# Reading an antibody interface with SycN

SycN is a type III secretion chaperone from Yersinia enterocolitica. The site considered here spans helices, a short stretch of strand and adjoining loops, mixing hydrophobic side chains with polar and charged ones.

Target sequence: MSWIEPIISHFCQDLGVPTSSPLSPLIQLEMAQSGTLQLEQHGATLTLWLARSLAWHRCEDAMVKALTLTAAQKSGTLPLRAGWLGESQLVLFVSLDERSLTLPLLHQAFEQLLRLQQEVLAP

Starting antibody Fv: VH: EVQLVQSGAEVKKPGSSVKVSCKASGGSSIYFEISWVRQAPGQGLEWMGAITMHFLNPNYAQKFQGRVTITADESTSTAYMELSSLRSEDTAVYYCARVVFSSKAFEYWGQGTLVTVSS VL: NFMLTQPHSVSESPGKTVTISCTRSSGSDGDFYVQWYQQRPGSAPTTVIYENSKRPSGVPDRFSGSIDSSSNSASLTISGLKTEDEADYYCQSSDGSTPSFVFGGGTKLTVL

Computed backbone of the complex, before any changes:
């Protein structure tokens, strides 16, 4: 756990978000329009949660599209998953093994989540 | 491919401010940082600060803290750099550049904006 | 904070090989990537080496980069020099303790 804290801290610093030491097991990063990114440490796993509130008229179509796209994932991409929180929050997430975590992998995981979110919300 | 297009050259008086724009277009990446670098005549490159598009939290070089303001408009993919309290030594070409997070490399550069500060 | 030091100028004949050094004042270059940029007069810089030794698409393989932890330095090597290689060259790195970027002072390459 403590050995990955520098990786997580560098990641947050790259995004312009100050961190404190020791890091919280759950770190929350707010974006301007793409919702909230949470980094959750538990066991030997780091999970990235990307949550975004949607307008009511978009929720059903987004849910169907998110489930469709995550079911069709290709070899060589991270195993992204989708879920729903409350009435209006699309949640996309991926779990990473702490033992193989690197700064490039963390950025790659977040970029894949962002790309999936955009794809789900595209007309 | 990826293009960074900056606003045009400006002539400013000492004590005023300048705001340079940088519009990013093209490419497949949706996750990047825009950095600002200046170059005075006959001098090297000097990093000023940066901003990440989705988070819009700027980072500033210590030398420019308090004088530089970096912002972005995510809907137009445009970053802005404003430098206040201009002096003659601020005469330079100001570049924006897209930064790759994993390497911290300046991948694509704008064409540059000449800002001339003269009395 | 740290500094990156480059020679002010280097020169060499067409067809020969030149090496430009970039020495880091503090910290270890093994912990942070080094990039190299080429800048021709009147133009924006372009990347010729990233992540110590990788070349972007379109950069000839006669451009190579390396690091040397024992001297805390990086090197840009240009073999088979061409007159079009005449430019200013900057190294660049970062510091894991701050979000800042540092450039070397630049090296003017003259191809005689």
């Amino acid at each position: 756990m403590s050995w990955i804290e520098p990786i997580i801290s560098h990641f947050c610093q790259d995004l312009g978000v100050p961190t404190s030491s020791p890091l919280s097991p759950l770190i929350q990063l707010e974006m301007a329009q793409s919702g909230t990114l949470q980094l959750e440490q538990h066991g030997a796993t780091l999970t990235l949660w990307l949550a975004r509130s949607l307008a009511w008229h978009r929720c059903e179509d987004a849910m169907v599209k998110a489930l469709t796209l995550t079911a069709a994932q290709k070899s060589g991409t991270l195993p992204l998953r989708a879920g729903w929180l409350g009435e209006s929050q699309l949640v996309l997430f991926v779990s990473l093994d702490e033992r193989s975590l690197t700064l490039p992998l963390l950025h790659q995981a977040f970029e894949q989540l962002l790309r999936l979110q955009q794809e789900v919300l595209a007309p | 491919e990826v293009q960074l297009v900056q606003s045009g050259a400006e002539v400013k008086k000492p004590g005023s401010s300048v705001k340079v724009s940088c519009k990013a277009s093209g490419g497949s990446s949706i996750y990047f940082e825009i950095s600002w670098v200046r170059q005075a005549p006959g001098q090297g490159l000097e990093w000023m600060g940066a901003i990440t598009m989705h988070f819009l939290n700027p980072n500033y070089a210590q030398k420019f803290q308090g004088r530089v303001t970096i912002t972005a408009d995510e809907s137009t993919s445009t970053a802005y750099m404003e430098l206040s309290s201009l002096r003659s030594e601020d005469t330079a070409v100001y570049y924006c550049a897209r930064v790759v997070f994993s390497s911290k490399a300046f991948e694509y550069w704008g064409q540059g904006t000449l800002v001339t500060v003269s009395s | 904070n740290f500094m990156l030091t480059q020679p002010h100028s280097v020169s060499e004949s067409p067809g020969k090989t030149v090496t430009i050094s970039c020495t880091r004042s503090s910290g270890s270059d093994g912990d942070f990537y080094v990039q190299w940029y080429q800048q021709r007069p009147g133009s924006a810089p372009t990347t010729v080496i990233y992540e110590n030794s990788k070349r972007p698409s379109g950069v000839p393989d006669r451009f190579s980069g390396s690091i040397d932890s024992s001297s805390n330095s990086a090197s840009l090597t240009i073999s088979g020099l061409k007159t079009e290689d005449e430019a200013d060259y900057y190294c660049q790195s970062s510091d894991g303790s701050t979000p800042s970027f540092v450039f070397g002072g630049g090296t003017k390459l003259t191809v005689l």

Antibody residues are marked HC (heavy chain) or LC (light chain) and numbered sequentially along each chain; unmarked residues belong to SycN. All structures and shifts in binding come from computation, with no experimental confirmation.

## The heavy-chain loops and the helices

What happens with HC Ile30Leu, Tyr31Asn and Asn57Lys? Predicted binding is far weaker than for the start, with no reliable pose. HC Tyr31 originally hydrogen-bonds to His107 and lies against Leu15, Phe110, Glu111 and Leu114, a surface that asparagine is probably too small to cover.

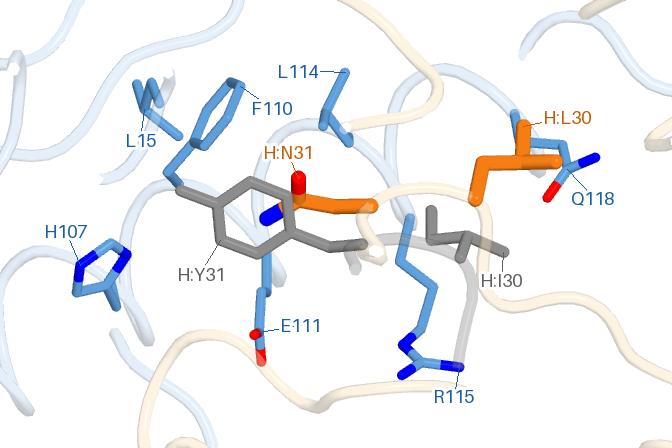
HC Tyr31Asn and Ile30Leu near SycN His107 and Leu114, with old side chains gray, new ones orange and target residues blue. Throughout, dashed lines are the polar contacts of just the one model drawn; the discussion ignores those that don't recur across predictions.

How does the start respond to HC Ile30Phe and Tyr31Trp with LC Gly96Gln and Pro99Thr? Predicted affinity decreases sharply. Larger rings might crowd the helix around Leu114, but the pose is too uncertain to tell.

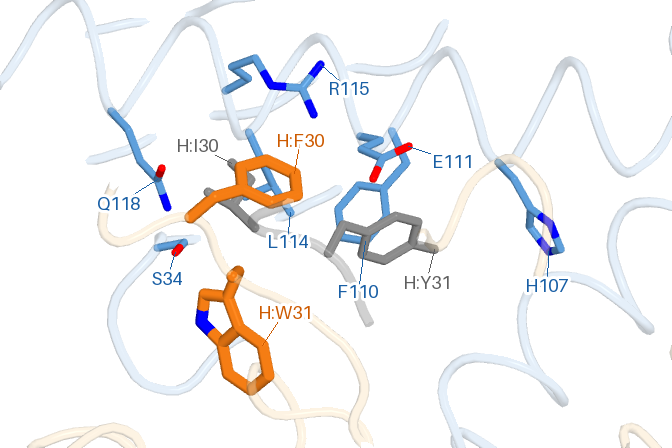
HC Ile30Phe and Tyr31Trp near SycN Phe110, Leu114 and Gln118.

What about HC Tyr31Arg, Thr52Glu and Phe101Ile? This mutant is predicted to bind far worse and cannot be placed reliably. Two residues that touched hydrophobic Leu15 become charged, and burying them could be costly.

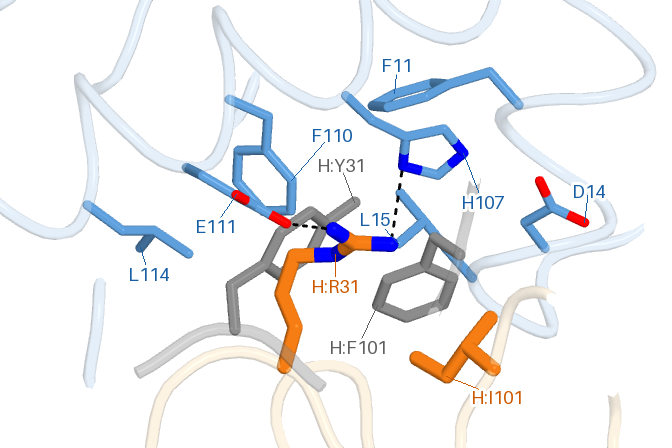
HC Tyr31Arg and Phe101Ile near SycN Asp14, Leu15 and His107.

What follows from HC Ser28Tyr, Thr52Met and Asn59Ser with LC Gly96Arg? Predicted binding is much weaker, and the new contacts are uncertain. Among other changes, methionine lacks the hydroxyl of HC Thr52, which hydrogen-bonded to the Asp14 backbone.

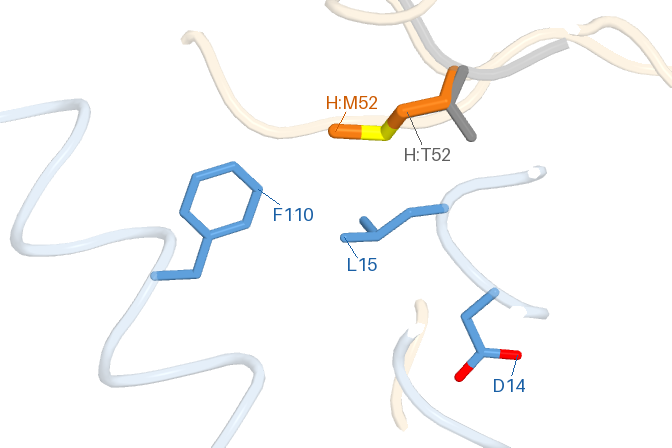
HC Thr52Met near SycN Asp14, Leu15 and Phe110.

How do HC Ile30Tyr, Tyr31Asn, Leu56Ile and Asn57Met fare? Predicted affinity decreases greatly, again without a dependable pose. Losing HC Tyr31 is a recurring suspect, though it never changes alone.

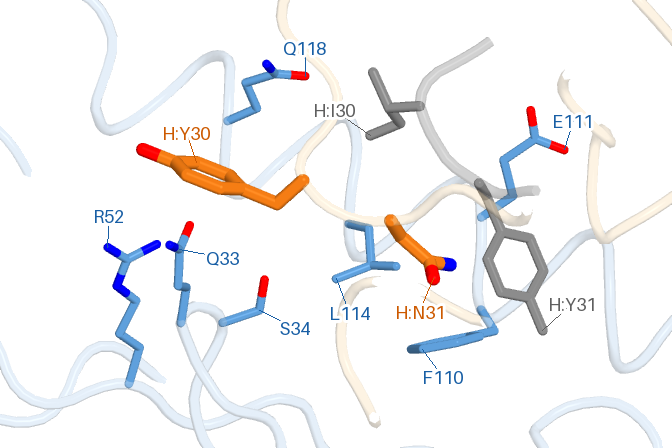
HC Tyr31Asn and Ile30Tyr near SycN Phe110, Leu114 and Gln118.

## Around Asp14

What do HC Phe101Lys and Lys104Tyr do? Predicted binding is about the same, so the start is retained. The salt bridge from HC Lys104 to Asp14 disappears, but the tyrosine hydrogen-bonds to His10 and Asp14, while HC Lys101 bonds to the Asp14 backbone. These exchanges may balance.

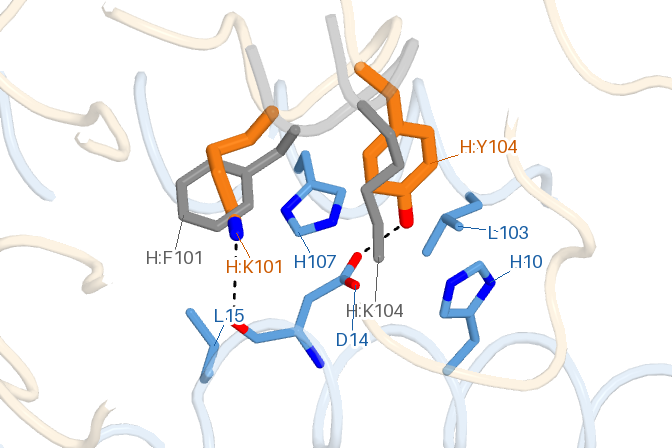
HC Lys104Tyr and Phe101Lys near SycN His10, Asp14 and His107.

And HC Asn57Lys and Phe101Leu with LC Pro99Ser? Predicted affinity hardly moves, and the mutations are set aside. HC Leu101 keeps the contact with His107 but not Asp14, and HC Thr52 loses its hydrogen bond. New bonds from LC Ser99 to Asp14 may compensate.

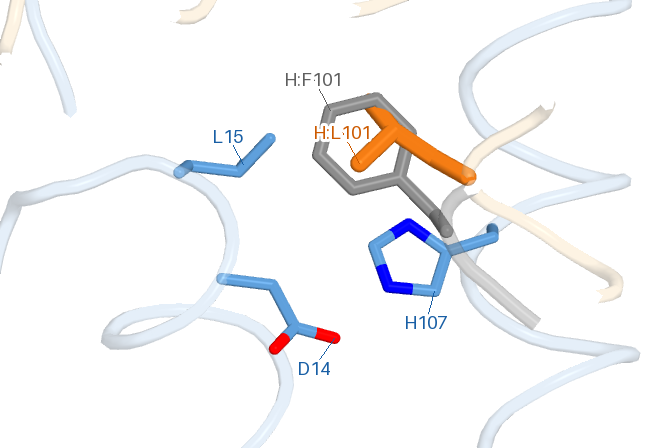
HC Phe101Leu near SycN Asp14, Leu15 and His107.

What comes of HC Ser28Tyr, Ser29Lys and Lys104Asn with LC Thr98Glu? The mutant is predicted to bind far more weakly, with no trustworthy pose. Removing the lysine that paired with Asp14 while adding an acid near Gln13 may be electrostatically unfavorable.

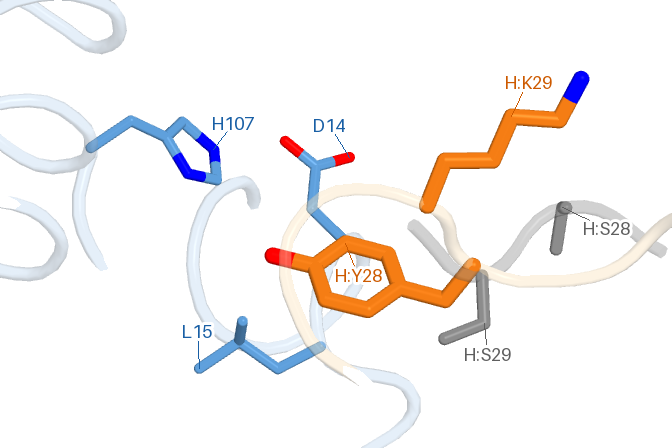
HC Ser28Tyr and Ser29Lys near SycN Asp14, Leu15 and His107, with the old binder overlaid on the new pose.

## Between the strand and the helices

Where do HC Ile30Ser and Leu56Gly lead? Predicted binding is probably weaker. HC Ser30 trades nonpolar packing for a hydrogen bond to Gln118. Meanwhile, Ala32 loses both its contact with HC Leu56 and its backbone bond to HC His54, perhaps because glycine loosens the loop.

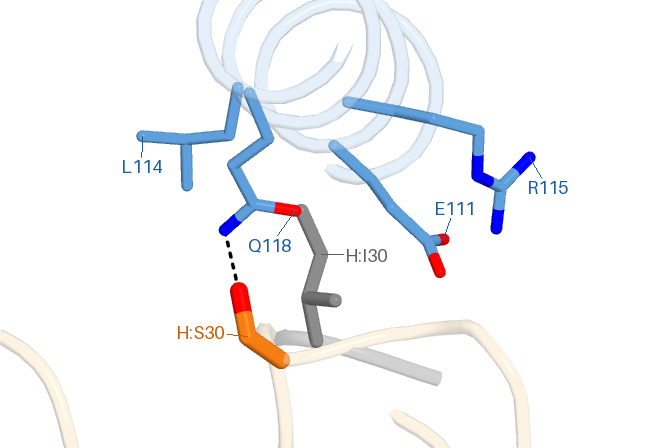
HC Ile30Ser near SycN Leu114, Arg115 and Gln118.

What is the effect of HC Ile30Met, Phe55Tyr, Phe101Glu and Ser102Met? Predicted affinity decreases steeply, leaving the pose unresolved. HC Phe55 nestled among Leu15, Leu29, Met31 and Phe110, where an added hydroxyl may lack a partner. HC Glu101 could also repel Asp14.

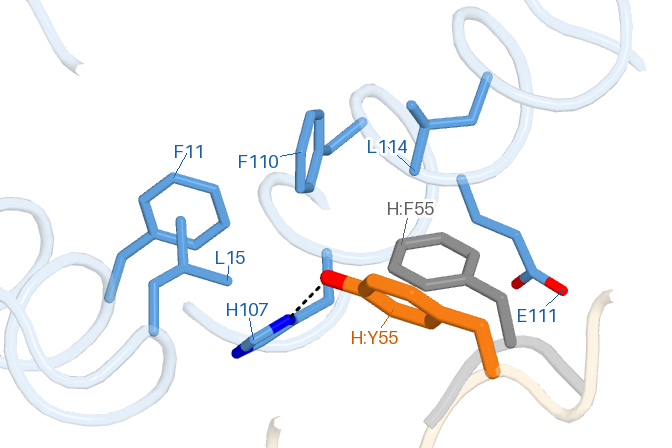
HC Phe55Tyr near SycN Leu15 and Phe110, with the old binder overlaid on the new pose.

How do HC Ser29His and His54Leu compare with the start? Predicted binding is stronger, making this the best design so far. HC Leu54 preserves the backbone bond to Ala32 and rests against Phe110 and Leu114, while HC His29 gives up a hydrogen bond to Glu111. Leucine's hydrophobic fit is a plausible cause, although the mutations come together.

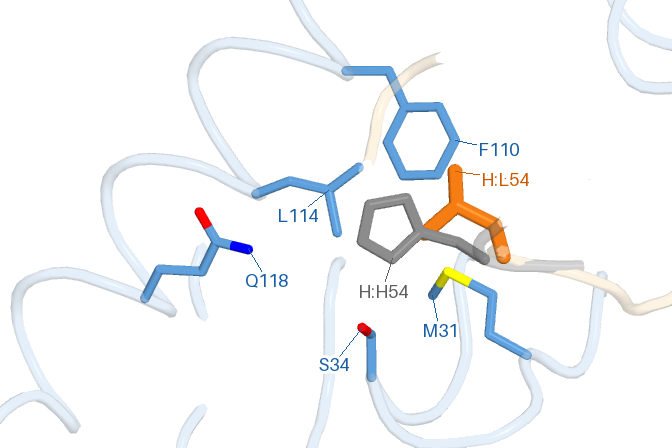
HC His54Leu near SycN Met31, Phe110 and Leu114.

On that design, what do HC His29Arg, Leu54Tyr and Phe101Ser with LC Thr98Asn do? The mutant is predicted to bind much worse. HC Tyr54 and HC Tyr31 both lack the earlier contacts with Leu114, HC Ser101 only grazes the surface that phenylalanine covered, and LC Asn98 loses a hydrogen bond to Gln13. These losses probably add up.

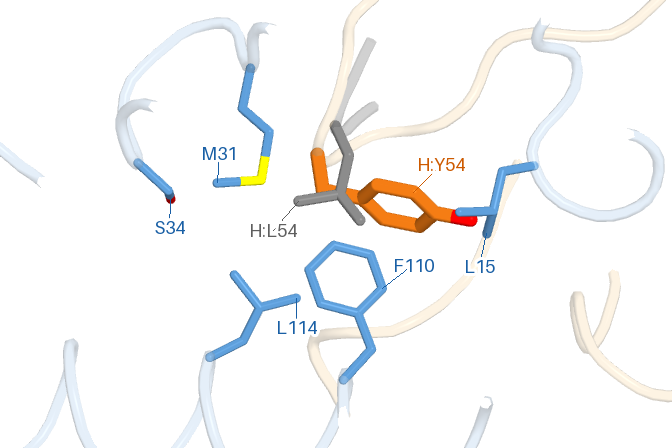
HC Leu54Tyr near SycN Leu15, Phe110 and Leu114.

What about HC His29Asp and Leu54Ile with LC Gly96Thr? Predicted affinity is essentially unchanged, and none is kept. HC Asp29 forms a salt bridge with Arg115 but approaches the like-charged Glu111, possibly cancelling the benefit. HC Ile54 touches Met31 and Phe110 but lacks the Ala32 bond.

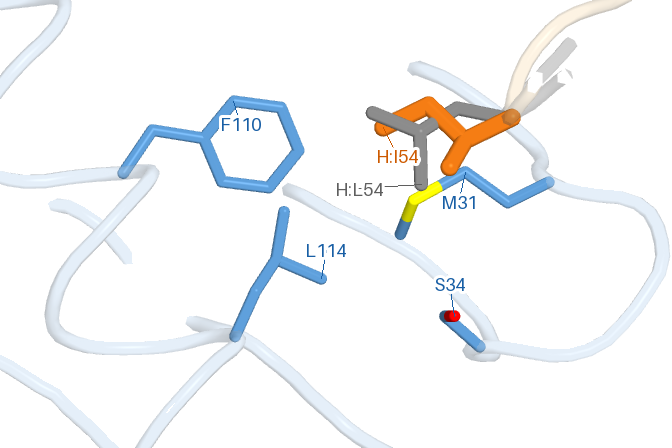
HC Leu54Ile near SycN Met31, Phe110 and Leu114.

## The CDR3 loops and the rim

What happens with HC His29Leu, Met53Trp and Ser102His? Predicted affinity increases, and all three carry forward. The contacts offer little explanation: HC Leu29 has no stable partner, HC Trp53 only brushes Ala32, and HC His102 meets His107 as the serine did. Elsewhere, framework residue HC Glu74 gains a hydrogen bond to Gln33.

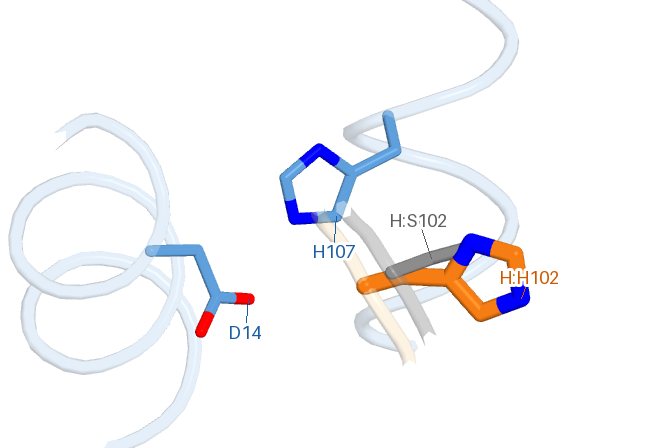
HC Ser102His near SycN Asp14 and His107.

How does this design respond to HC Phe32Tyr and Phe101Leu with LC Ser94Tyr and Gly96Tyr? It is predicted to bind slightly more tightly, becoming the best design so far. Where glycine offered a backbone bond to Gln13, LC Tyr96 covers His10, Gln13 and Asp14 and hydrogen-bonds to Asp14. The other new side chains touch little or nothing, and HC Lys104 loses most of its contact with Asp14, perhaps limiting the gain.

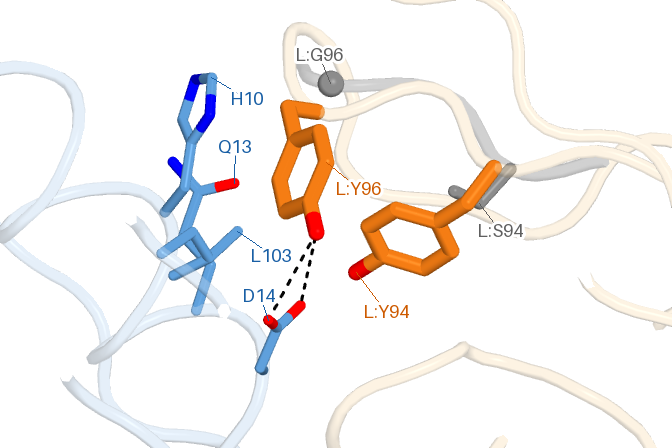
LC Gly96Tyr and Ser94Tyr near SycN His10, Gln13 and Asp14.

What follows from HC Ile30Thr, Glu33Gly, Trp53Met and Phe106Leu? Predicted binding stays about level, so these are left behind. HC Thr30 makes less contact with Gln118, and the other three positions had little or none to lose.

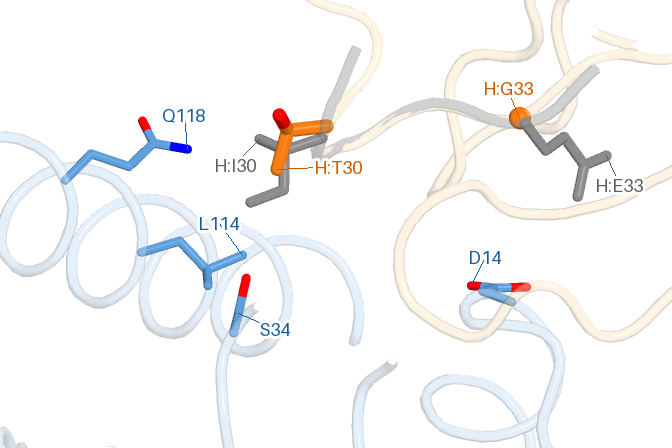
HC Ile30Thr and Glu33Gly near SycN Asp14 and Gln118.

How do HC His102Tyr and Lys104Tyr fare? The mutant is predicted to bind more weakly than the best design so far. HC Tyr102 still meets His107, and HC Tyr104 hydrogen-bonds to Asp14. Although HC Glu74 loses its packing against Gln33, the contacts do not clearly explain the decline.

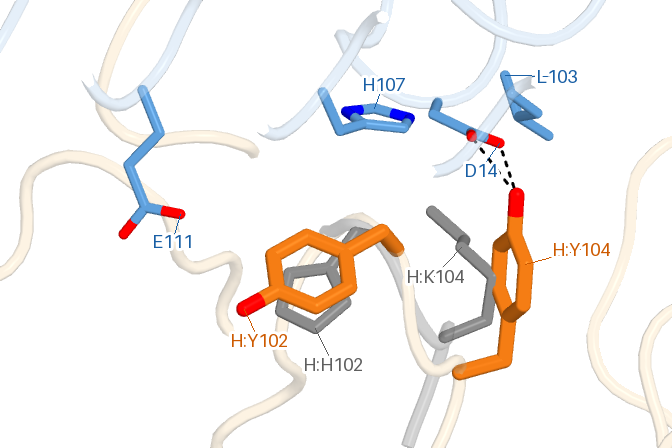
HC His102Tyr and Lys104Tyr near SycN Asp14 and His107.

What comes of HC Ile30Asn, Trp53Met and Asn57Ala? Predicted affinity is much the same, and the best design so far stands. HC Asn30 loses touch with Gln118, and HC Ala57 replaces a hydrogen bond to Gly16 with simple packing. A renewed salt bridge between HC Lys104 and SycN Asp14 may offset this.

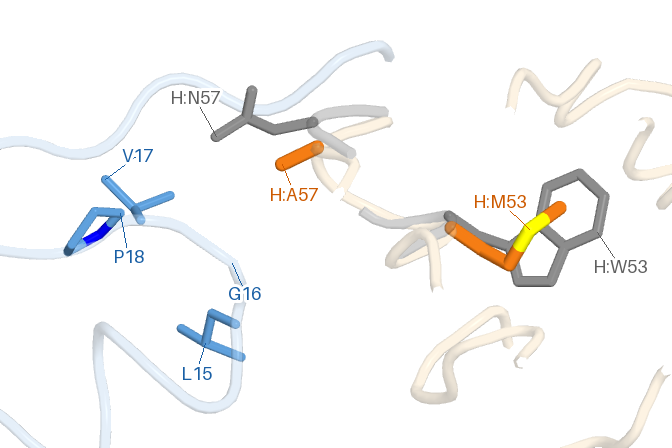
HC Asn57Ala and Trp53Met near SycN Gly16 and Val17.

Where do HC Leu54Val and His102Asp with LC Phe32Leu lead? Predicted binding is weaker. HC Val54 retains the hydrophobic contacts and the Ala32 bond, HC Asp102 still touches His107, and LC Leu32 has no stable partner, so the cause is unclear. Extra negative charge near Asp14 and Glu111 is one possibility.

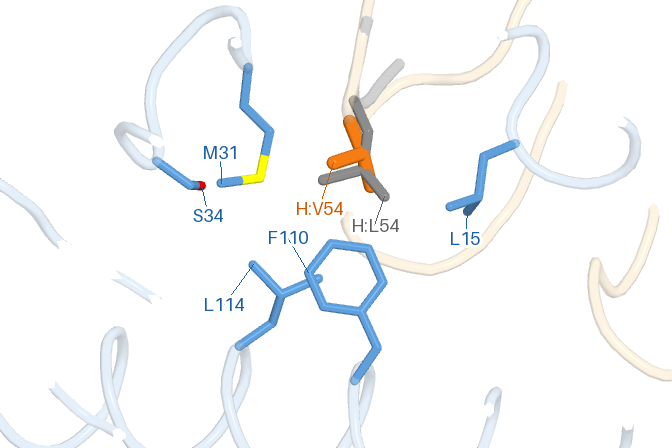
HC Leu54Val near SycN Met31, Phe110 and Leu114.

## The whole interface

The best design overall carries HC Ser29Leu, Phe32Tyr, Met53Trp, His54Leu, Phe101Leu and Ser102His with LC Ser94Tyr and Gly96Tyr. It is predicted to bind far better than the start, and its interface is modelled with confidence.

Final sequence: VH: EVQLVQSGAEVKKPGSSVKVSCKASGGSLIYYEISWVRQAPGQGLEWMGAITWLFLNPNYAQKFQGRVTITADESTSTAYMELSSLRSEDTAVYYCARVVLHSKAFEYWGQGTLVTVSS VL: NFMLTQPHSVSESPGKTVTISCTRSSGSDGDFYVQWYQQRPGSAPTTVIYENSKRPSGVPDRFSGSIDSSSNSASLTISGLKTEDEADYYCQSYDYSTPSFVFGGGTKLTVL

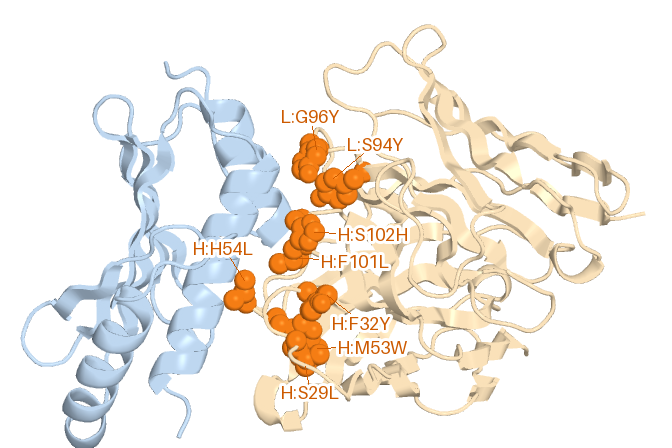
The final complex, with SycN pale blue, the antibody pale orange and side chains that differ from the start as orange spheres.

The predictions favor a hydrophobic center: HC Tyr31 against the helix bearing His107, HC Leu54 against Phe110 and Leu114, and HC Phe55 across Leu15, Val17 and the strand. Beside it, HC Leu56 covers Ala32, while HC Thr52, Leu54 and Asn57 hydrogen-bond to the target backbone. At the rim, the favored design places HC His102 on His107 and LC Tyr96 on Asp14, where tyrosine offers both a broad ring and a hydrogen bond. HC positions 30, 53 and 57 appear more tolerant.

Because the mutations come in groups, individual preferences remain inferences. The predictions argue against replacing HC Tyr31, putting long side chains at HC position 52, tyrosine at HC 54 or 55, or acids at HC 101 or 102, and probably against glycine at HC 56.